A phenylalanine lies on a beta strand of this target, in the middle of a greasy patch, with an isoleucine close by and lysines and arginines around the edge. A binder here has to offer the patch something oily and the rim something acidic. The target is a GLPGLI family protein from Parafilimonas, possibly one domain of it, and the binder is a nanobody, a single antibody domain that reaches out with three loops, CDR1, CDR2 and CDR3. The structures here are predictions, and the verdicts on binding were computed from them; nothing was measured in a laboratory.

Target sequence: MKRIAIIIPALFFYMVSLAQSQKIISDCTILYSINSSGSEHRDMGSKTLYIKGKQMRVDLAGKAFKQALFYNNNTGNATVLKEIGASKYIAQYNAAEWKKLNHIYDSIRVEIKDSVKNILGYNCRQAVLTLKNGKVYTVYYVPGLIPSVMEMPFEAKNIPGLVLEYESTGRDNENIIYAAQKIDFKPVITHLFDIPKTGYRILH
Starting nanobody: QVQLVESGGGLVQPRGSLRLSCAASGFTIRDYAMSWYRQAPGKEREMVSTIIDFPDFENYSDSVKGRFTISRDNAKNTVYLHMNSLKPEDTAVYYCNAYINSGNPWGQGTQVTVSS

Computed backbone of the complex, before any changes:
Amino acid sequence: MKRIAIIIPALFFYMVSLAQSQKIISDCTILYSINSSGSEHRDMGSKTLYIKGKQMRVDLAGKAFKQALFYNNNTGNATVLKEIGASKYIAQYNAAEWKKLNHIYDSIRVEIKDSVKNILGYNCRQAVLTLKNGKVYTVYYVPGLIPSVMEMPFEAKNIPGLVLEYESTGRDNENIIYAAQKIDFKPVITHLFDIPKTGYRILH
Amino acid sequence: QVQLVESGGGLVQPRGSLRLSCAASGFTIRDYAMSWYRQAPGKEREMVSTIIDFPDFENYSDSVKGRFTISRDNAKNTVYLHMNSLKPEDTAVYYCNAYINSGNPWGQGTQVTVSS
């Protein structure tokens, strides 16, 4: 009788492991560090990704800038807020305008690699994305954690998991690395997606 | 000591070109928003152009868009304003600025005069 109780917890653990193989993530917050690599390491700020259903918010924050992208996958509409120095700007795009602005991602080639990297306790798989202009992204994603909405360039080619790390070439051939520092699956506060009505100048 | 030194101003004919330089010392321009402002006689100082290294962004006032180009050379710690198709309305003192919290430094300014 006492041995049966021990077996039941072990069986439950095995069933939980199987349940984690495929999961849709509709609420998620990820904090990324942004750093350059090369001869000299630079702290370039932070990125915060918020996912709530088909809505996505991406915040970039550095020493002298803040940027927020709001994207609604149901409409295809996007809003960008920029704070640069003392200046605050807003740009609003309908679906057609946003798609045109992102045309560089139209013909991405994706290669899923066998390489695995442990990030925040997840075994992430490597993918390499090549844009039509030759730009390359190296991506680490969690297979089986499928976000309800993805950001470009990952959305355009259906990366099959939540991206926890990626690397791209910056200005002056500097290598820029986005690395997840924290991930939170708690419900995302709806008010995070409210667009400010005042305080921003229209950016044309 | 944080310092900005503008140079490259002068007298130029309409439709001429100039390159302004802003040499920075005491901080690394790559990490901050760098701006050009100008002030014409009897007018308020206005933003001309702003550049940040990351994310890659350049902005221009409507009056100079398509004619002026901002650039930076991080190795020389220097920001440039390439001015083409100059007009008499571009006559002003041009100032370089770095947005570093409180105590945002300004340069001494460089005079640009466009006349026939």

Numbering runs sequentially along each chain. The central phenylalanine is target Phe65, and its neighbor is target Ile84. In the starting model, CDR2 covered most of the patch. Binder Ile52 lay against Phe65 and Ile84, and Pro55 also rested on Phe65. Phe54 filled a pocket lined by target Ile34, Met44, Ile176 and Tyr178, while Phe57 sat among Lys82, Ile84 and Leu203. Asn59 hydrogen-bonded to Tyr89. Around the rim, binder Asp53 and Asp56 formed salt bridges with target Arg171, Asp31 in CDR1 paired with Arg42 and Lys63, and Arg30 paired with Glu174. Each variant below was compared with the parent, meaning the best design up to that point.

The first swap was N101D, in CDR3. Asn101 had no lasting contact with the target, though Lys63 was nearby. The variant scored level with the parent, which was kept. Asp101 only grazed Lys63, so the new negative charge seems to have found no firm partner there.

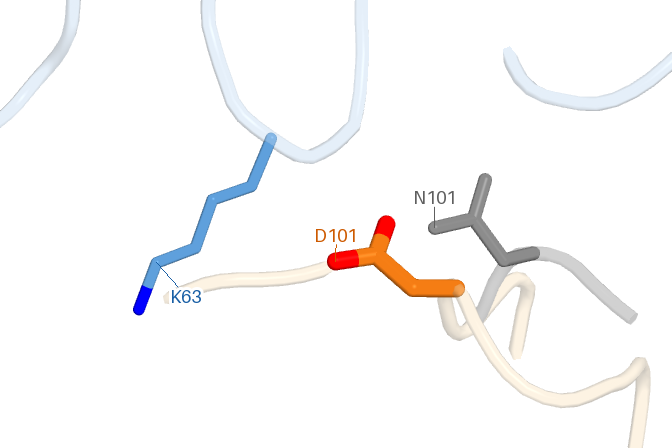
Close-up of N101D beside target Lys63, with the old side chain in gray, the new one in orange and the target residue in blue. Dashes in these pictures mark polar contacts in a single prediction; the text counts only contacts that most of the models share.

Next came Y32N/P55F, two swaps made together. Tyr32, in CDR1, had lain against target Lys63, and Pro55, in CDR2, against Phe65. The pair was predicted to bind far worse, and the parent stayed. The model could not place either new side chain reliably, so no contacts can be read from it. Asparagine gives up an aromatic ring and phenylalanine adds a bulky one, but this variant cannot show which swap did the damage.

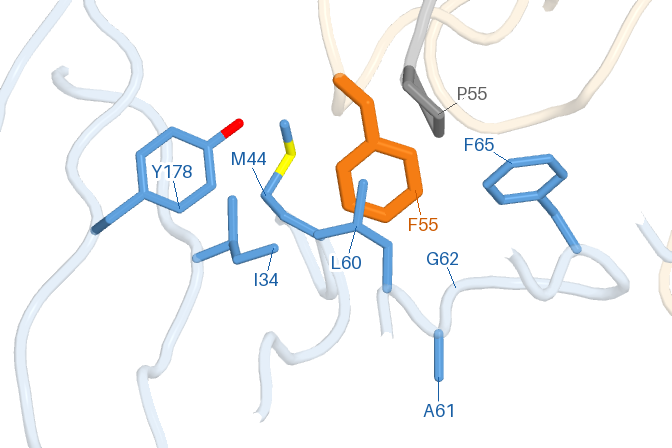
Close-up of P55F near target Ile34, Phe65 and Tyr178.

D53W/F54L changed two neighbors in CDR2. Asp53 had bridged to Arg171, with the like-charged Glu174 also close, and Phe54 had filled the pocket of Ile34, Met44, Ile176 and Tyr178. Predicted affinity fell, and the double swap was dropped. The whole binder shifted. Trp53 did gain contacts, lying over Met44, Gly62, Lys63 and Phe65, with its side chain hydrogen-bonded to the backbone of Met44. Leu54, however, made only light contact with its pocket, and Pro55 and Ile52 lost their holds on Phe65 and Ile84 respectively. A likely reading is that the new tryptophan contacts did not repay what was lost, though the two swaps cannot be told apart.

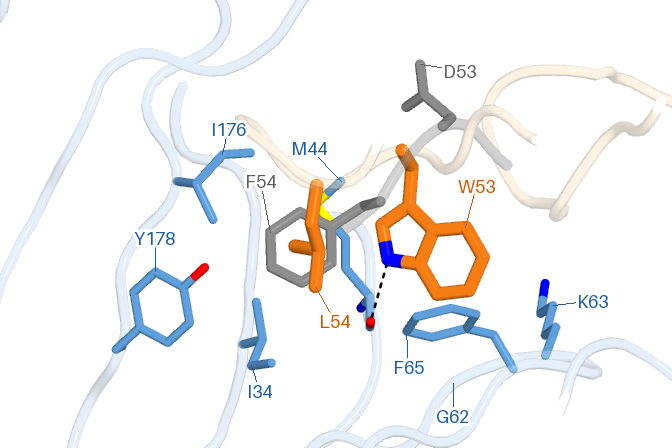
Close-up of D53W/F54L near target Met44, Phe65, Ile176 and Tyr178.

Attention then moved to CDR1, with A33K. Ala33 is a small residue that had lightly brushed target Ala64 and Ile84. The lysine variant scored far below the parent and was not kept. Its pose was too uncertain to interpret, but a long, charged side chain is probably a poor match for a spot bordered by alanine and isoleucine.

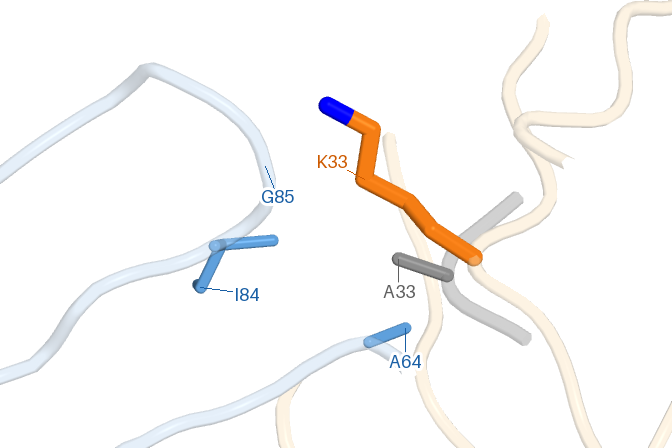
Close-up of A33K near target Ala64, Ile84 and Gly85.

The same position was tried again with A33V, which keeps the side chain small and oily but adds a little bulk. This variant was predicted to bind better, and it became the new parent. Val33 settled firmly against Ala64 and Ile84, where alanine had made only slight contact. Elsewhere, Phe54 gained Phe65 but lost Tyr178, and Phe57 gained Tyr89. The extra hydrophobic surface plausibly accounts for the gain.

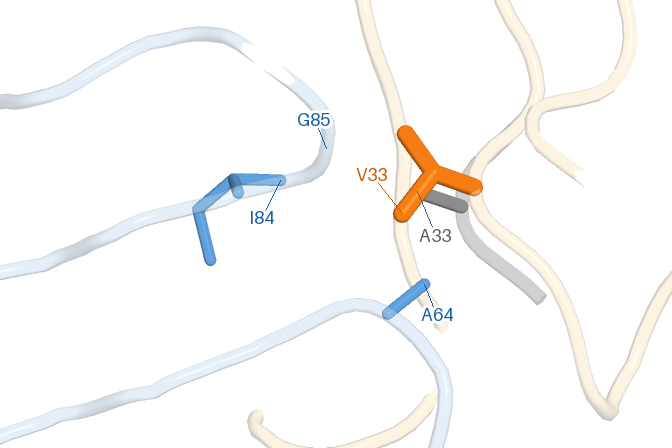
Close-up of A33V near target Ala64, Ile84 and Gly85.

P55F now came back alone, on the parent carrying Val33. Pro55 still rested on Phe65. Predicted affinity again fell by a wide margin, and the parent held. As before, the placement was unreliable. Since Tyr32 was untouched this time, the phenylalanine was enough by itself to cause a large loss; it may simply be too big for the space proline occupies.

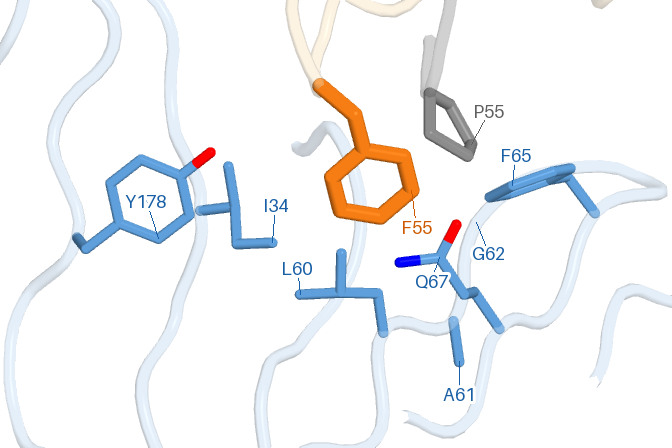
Close-up of P55F near target Leu60, Phe65 and Gln67.

N101D was also repeated on this parent, where Asn101 skimmed Lys63. The result was once more about even, and the swap was not carried forward. Asp101 held no lasting contact with the target, which fits the lack of any change.

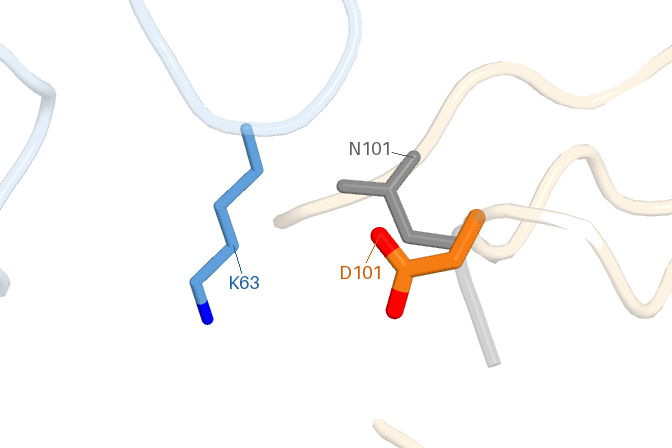
Close-up of N101D near target Lys63.

F57R replaced an aromatic residue in CDR2 that touched target Lys82, Ile84, Tyr89 and Leu203. The arginine variant was computed to be strongly unfavorable, and the parent stayed. No dependable pose emerged. Two features of the swap point the same way: the oily ring is lost, and a positive charge is introduced near Lys82, which is also positive.

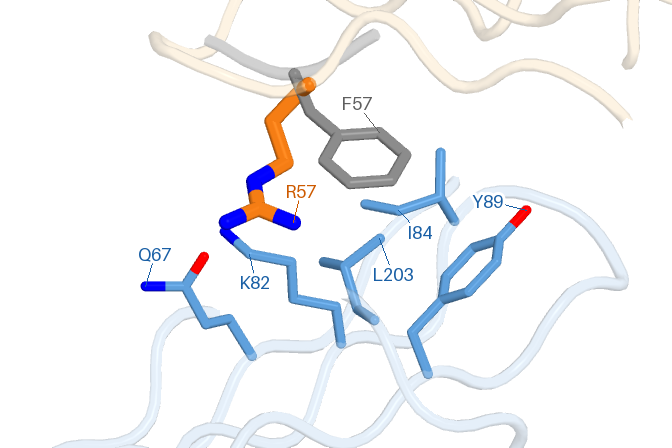
Close-up of F57R near target Lys82, Ile84, Tyr89 and Leu203, with the variant laid onto the earlier design's pose.

In CDR3, I100N exchanged a hydrophobic side chain for a polar, uncharged one. Ile100 had made no lasting contact with the target. The variant scored above the parent and took its place. Asn100 now rested against Ala64. Nearby, Asp31 added contact with Lys63 to its salt bridge, Ile52 reached Ala64, and Phe54 regained Tyr178, while Asn59 lost its hydrogen bond to Tyr89. An isoleucine with nothing oily to hold gains little, so a polar residue may suit this edge of the site better.

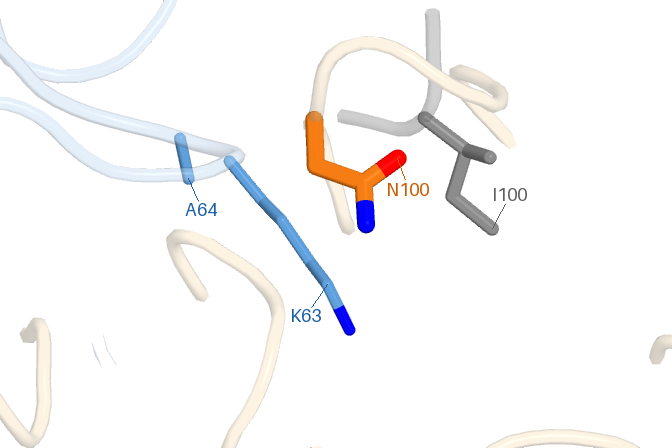
Close-up of I100N near target Lys63 and Ala64.

Y32Q/I52L joined a CDR1 swap to a CDR2 swap. By now Tyr32 only skimmed Ala64, while Ile52 lay against Ala64, Phe65 and Ile84. The combination came out level with the parent and was not adopted. Gln32 made no lasting contact. Leu52 kept Phe65 and Ile84 but lost Ala64, which Tyr99 picked up instead. Asp31 lost its contacts with Lys63, and Phe54 lost Tyr178. Leucine and isoleucine are similar in size and oiliness, which may explain why the center of the patch stayed covered; any separate effects of the two swaps are hidden.

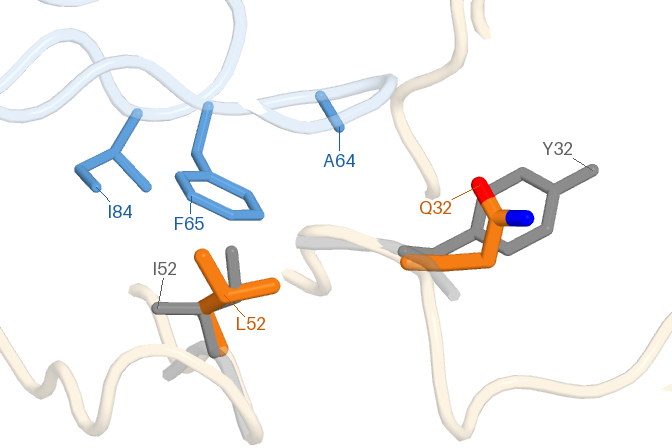
Close-up of Y32Q/I52L near target Ala64, Phe65 and Ile84.

Y99L tested the aromatic residue in CDR3 that lay over target Gly85 and Ala86. The leucine variant was predicted to bind worse, so tyrosine remained. Leu99 still touched Gly85 but no longer reached Ala86, and contacts disappeared elsewhere too: Ile52 with Ala64, and Phe57 with Tyr89. Leucine is smaller and lacks the flat ring, so it probably covers this loop less well.

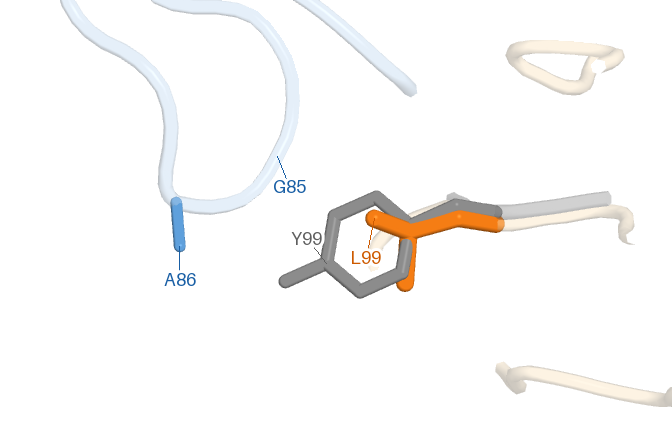
Close-up of Y99L near target Gly85 and Ala86.

I52L/N101D brought together two swaps already seen in other settings. Ile52 touched Ala64, Phe65 and Ile84. Asn101 now lay against Lys63, and the two residues also shared a hydrogen bond between their backbones. This time the computed result was favorable, and the variant became the parent. Leu52 kept Phe65 and Ile84 but not Ala64. Asp101 kept both the contact and the backbone bond with Lys63. Asn59 recovered its hydrogen bond to Tyr89, and Phe54 lost Tyr178. An acid held close to a lysine is a sensible match of charge, but neither swap was tested alone on this parent, so the gain belongs to the pair.

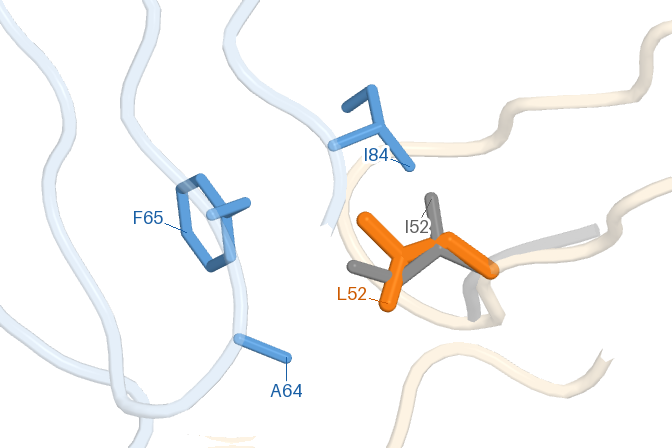
Close-up of I52L near target Ala64, Phe65 and Ile84.

P55F was then tried on the improved parent, with Pro55 still against Phe65. It scored far below, and proline stayed. Here the pose could be read. Phe55 actually touched more of the target than proline had, reaching Leu60, Phe65 and Gln67, and Asp56 gained contact with Arg171. But Phe54 lost Ile34 and Ile176, and Phe57 lost Lys82. The larger ring seems to have won its own contacts at its neighbors' expense.

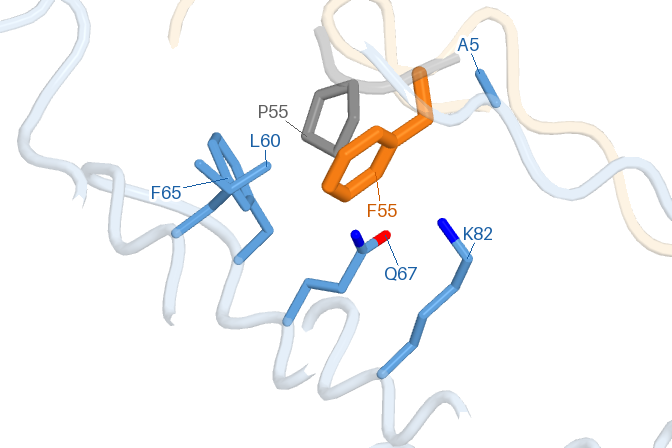
Close-up of P55F near target Leu60, Phe65, Gln67 and Lys82.

D53E lengthened an acidic side chain by one carbon without changing its charge. Asp53 had bridged to Arg171, with Glu174 uncomfortably near. The variant was predicted to bind about as well as the parent, which was retained. Glu53 lost the salt bridge and sat close to two target acids, Asp172 and Glu174. The contacts alone would suggest a loss, so they do not explain the even result.

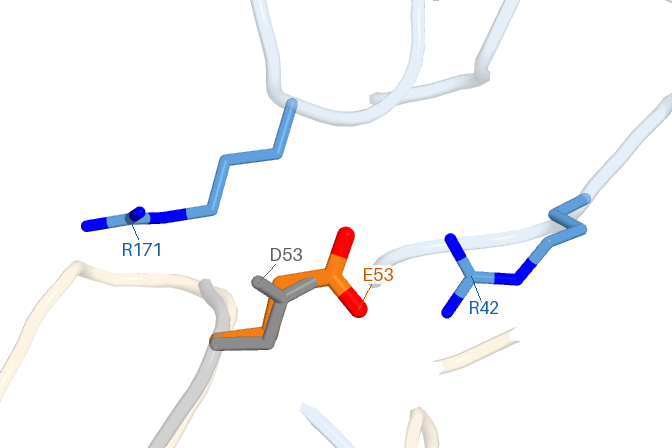
Close-up of D53E near target Arg42 and Arg171.

D53L/N59P removed that acid altogether and also changed Asn59, which was hydrogen-bonded to Tyr89. Predicted affinity dropped, and the parent was kept. The binder took up a different pose, with Leu53 against Phe65 and Pro59 against target Leu101, Asn102 and Tyr105. Leucine cannot form a salt bridge with Arg171, and proline's side chain cannot hydrogen-bond to Tyr89. Either loss might have contributed, and the double swap does not separate them.

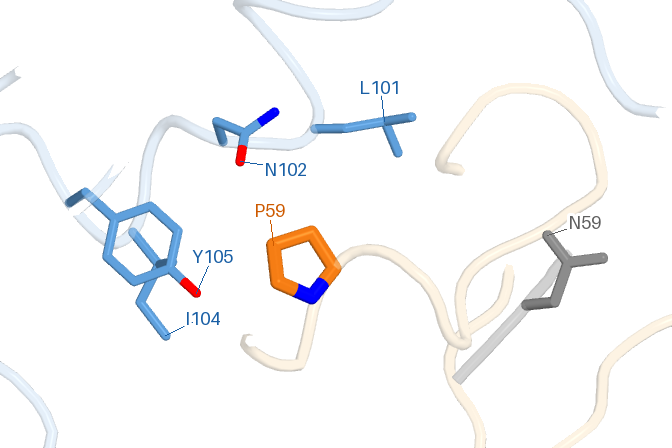
Close-up of N59P near target Leu101, Asn102 and Tyr105, with the old binder laid onto the new pose.

N100D put a negative charge in CDR3 where Asn100 had rested against Lys63 and Ala64. With a lysine so near, an acid might look attractive, yet the variant was computed to be unfavorable and the parent stood. Asp100 held no lasting contact. Asp31 lost both its salt bridge and its packing with Lys63, and Asp101 lost its backbone hydrogen bond to the same residue. Crowding another acid in beside Asp101 may have caused repulsion that loosened this corner.

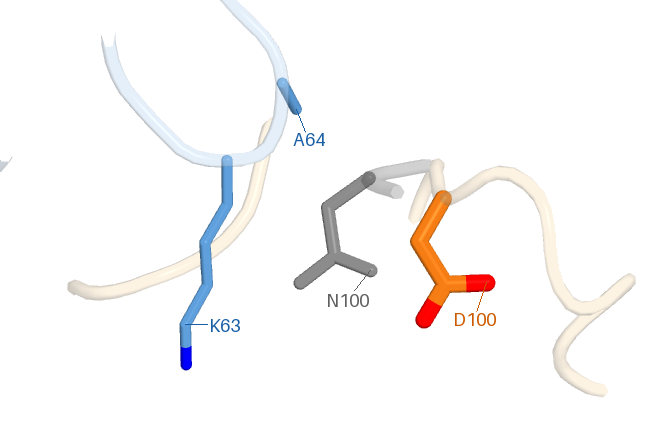
Close-up of N100D near target Lys63 and Ala64.

The best design overall was therefore the parent that carried A33V/I100N/I52L/N101D, and it was predicted to bind far better than the starting nanobody.

Best design: QVQLVESGGGLVQPRGSLRLSCAASGFTIRDYVMSWYRQAPGKEREMVSTILDFPDFENYSDSVKGRFTISRDNAKNTVYLHMNSLKPEDTAVYYCNAYNDSGNPWGQGTQVTVSS

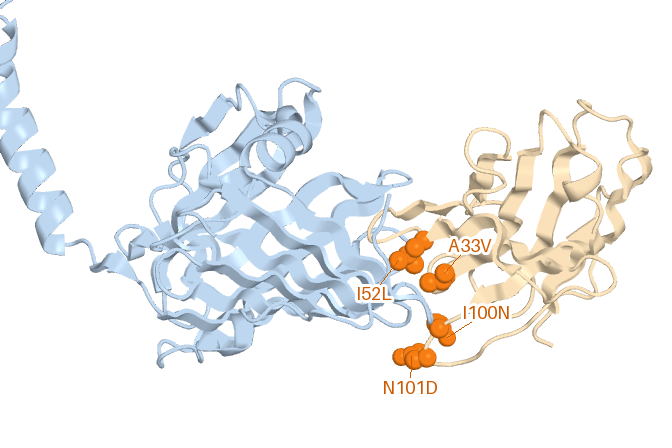
The whole complex, with the target in pale blue, the binder in pale orange and the side chains that differ from the start shown as orange spheres.

What this target wants, as far as the predictions go, is an oily center with a charged rim. For the center, they favored Val33 against Ala64 and Ile84, and either leucine or isoleucine at position 52 against Phe65 and Ile84. They favored keeping Phe57, since arginine there was costly, and keeping Tyr99 over leucine. Phe54 fills its pocket well, but its only replacement came with another swap, so its own worth is less certain. Pro55 had the clearest message: phenylalanine was far worse each time, including twice as the only change.

On the rim, the best model paired binder Asp31 with Arg42 and Lys63, Asp53 and Asp56 with Arg171, and Arg30 with Glu40 and Glu174. Of these, only position 53 was varied. Glutamate did about as well there, while tryptophan and leucine appeared only in losing pairs. Asn59 held Tyr89, but its one replacement also came in a pair. In CDR3, asparagine was favored at position 100 over both isoleucine and aspartate, whereas position 101 accepted asparagine or aspartate, with the acid's benefit seen only alongside I52L.

The things to avoid follow from this: a long positive chain at position 33, arginine at 57, a bulky ring at 55, and the assumption that one more acid near Lys63 must help. New contacts are also no guarantee, because a swap can gain its own while its neighbors lose theirs.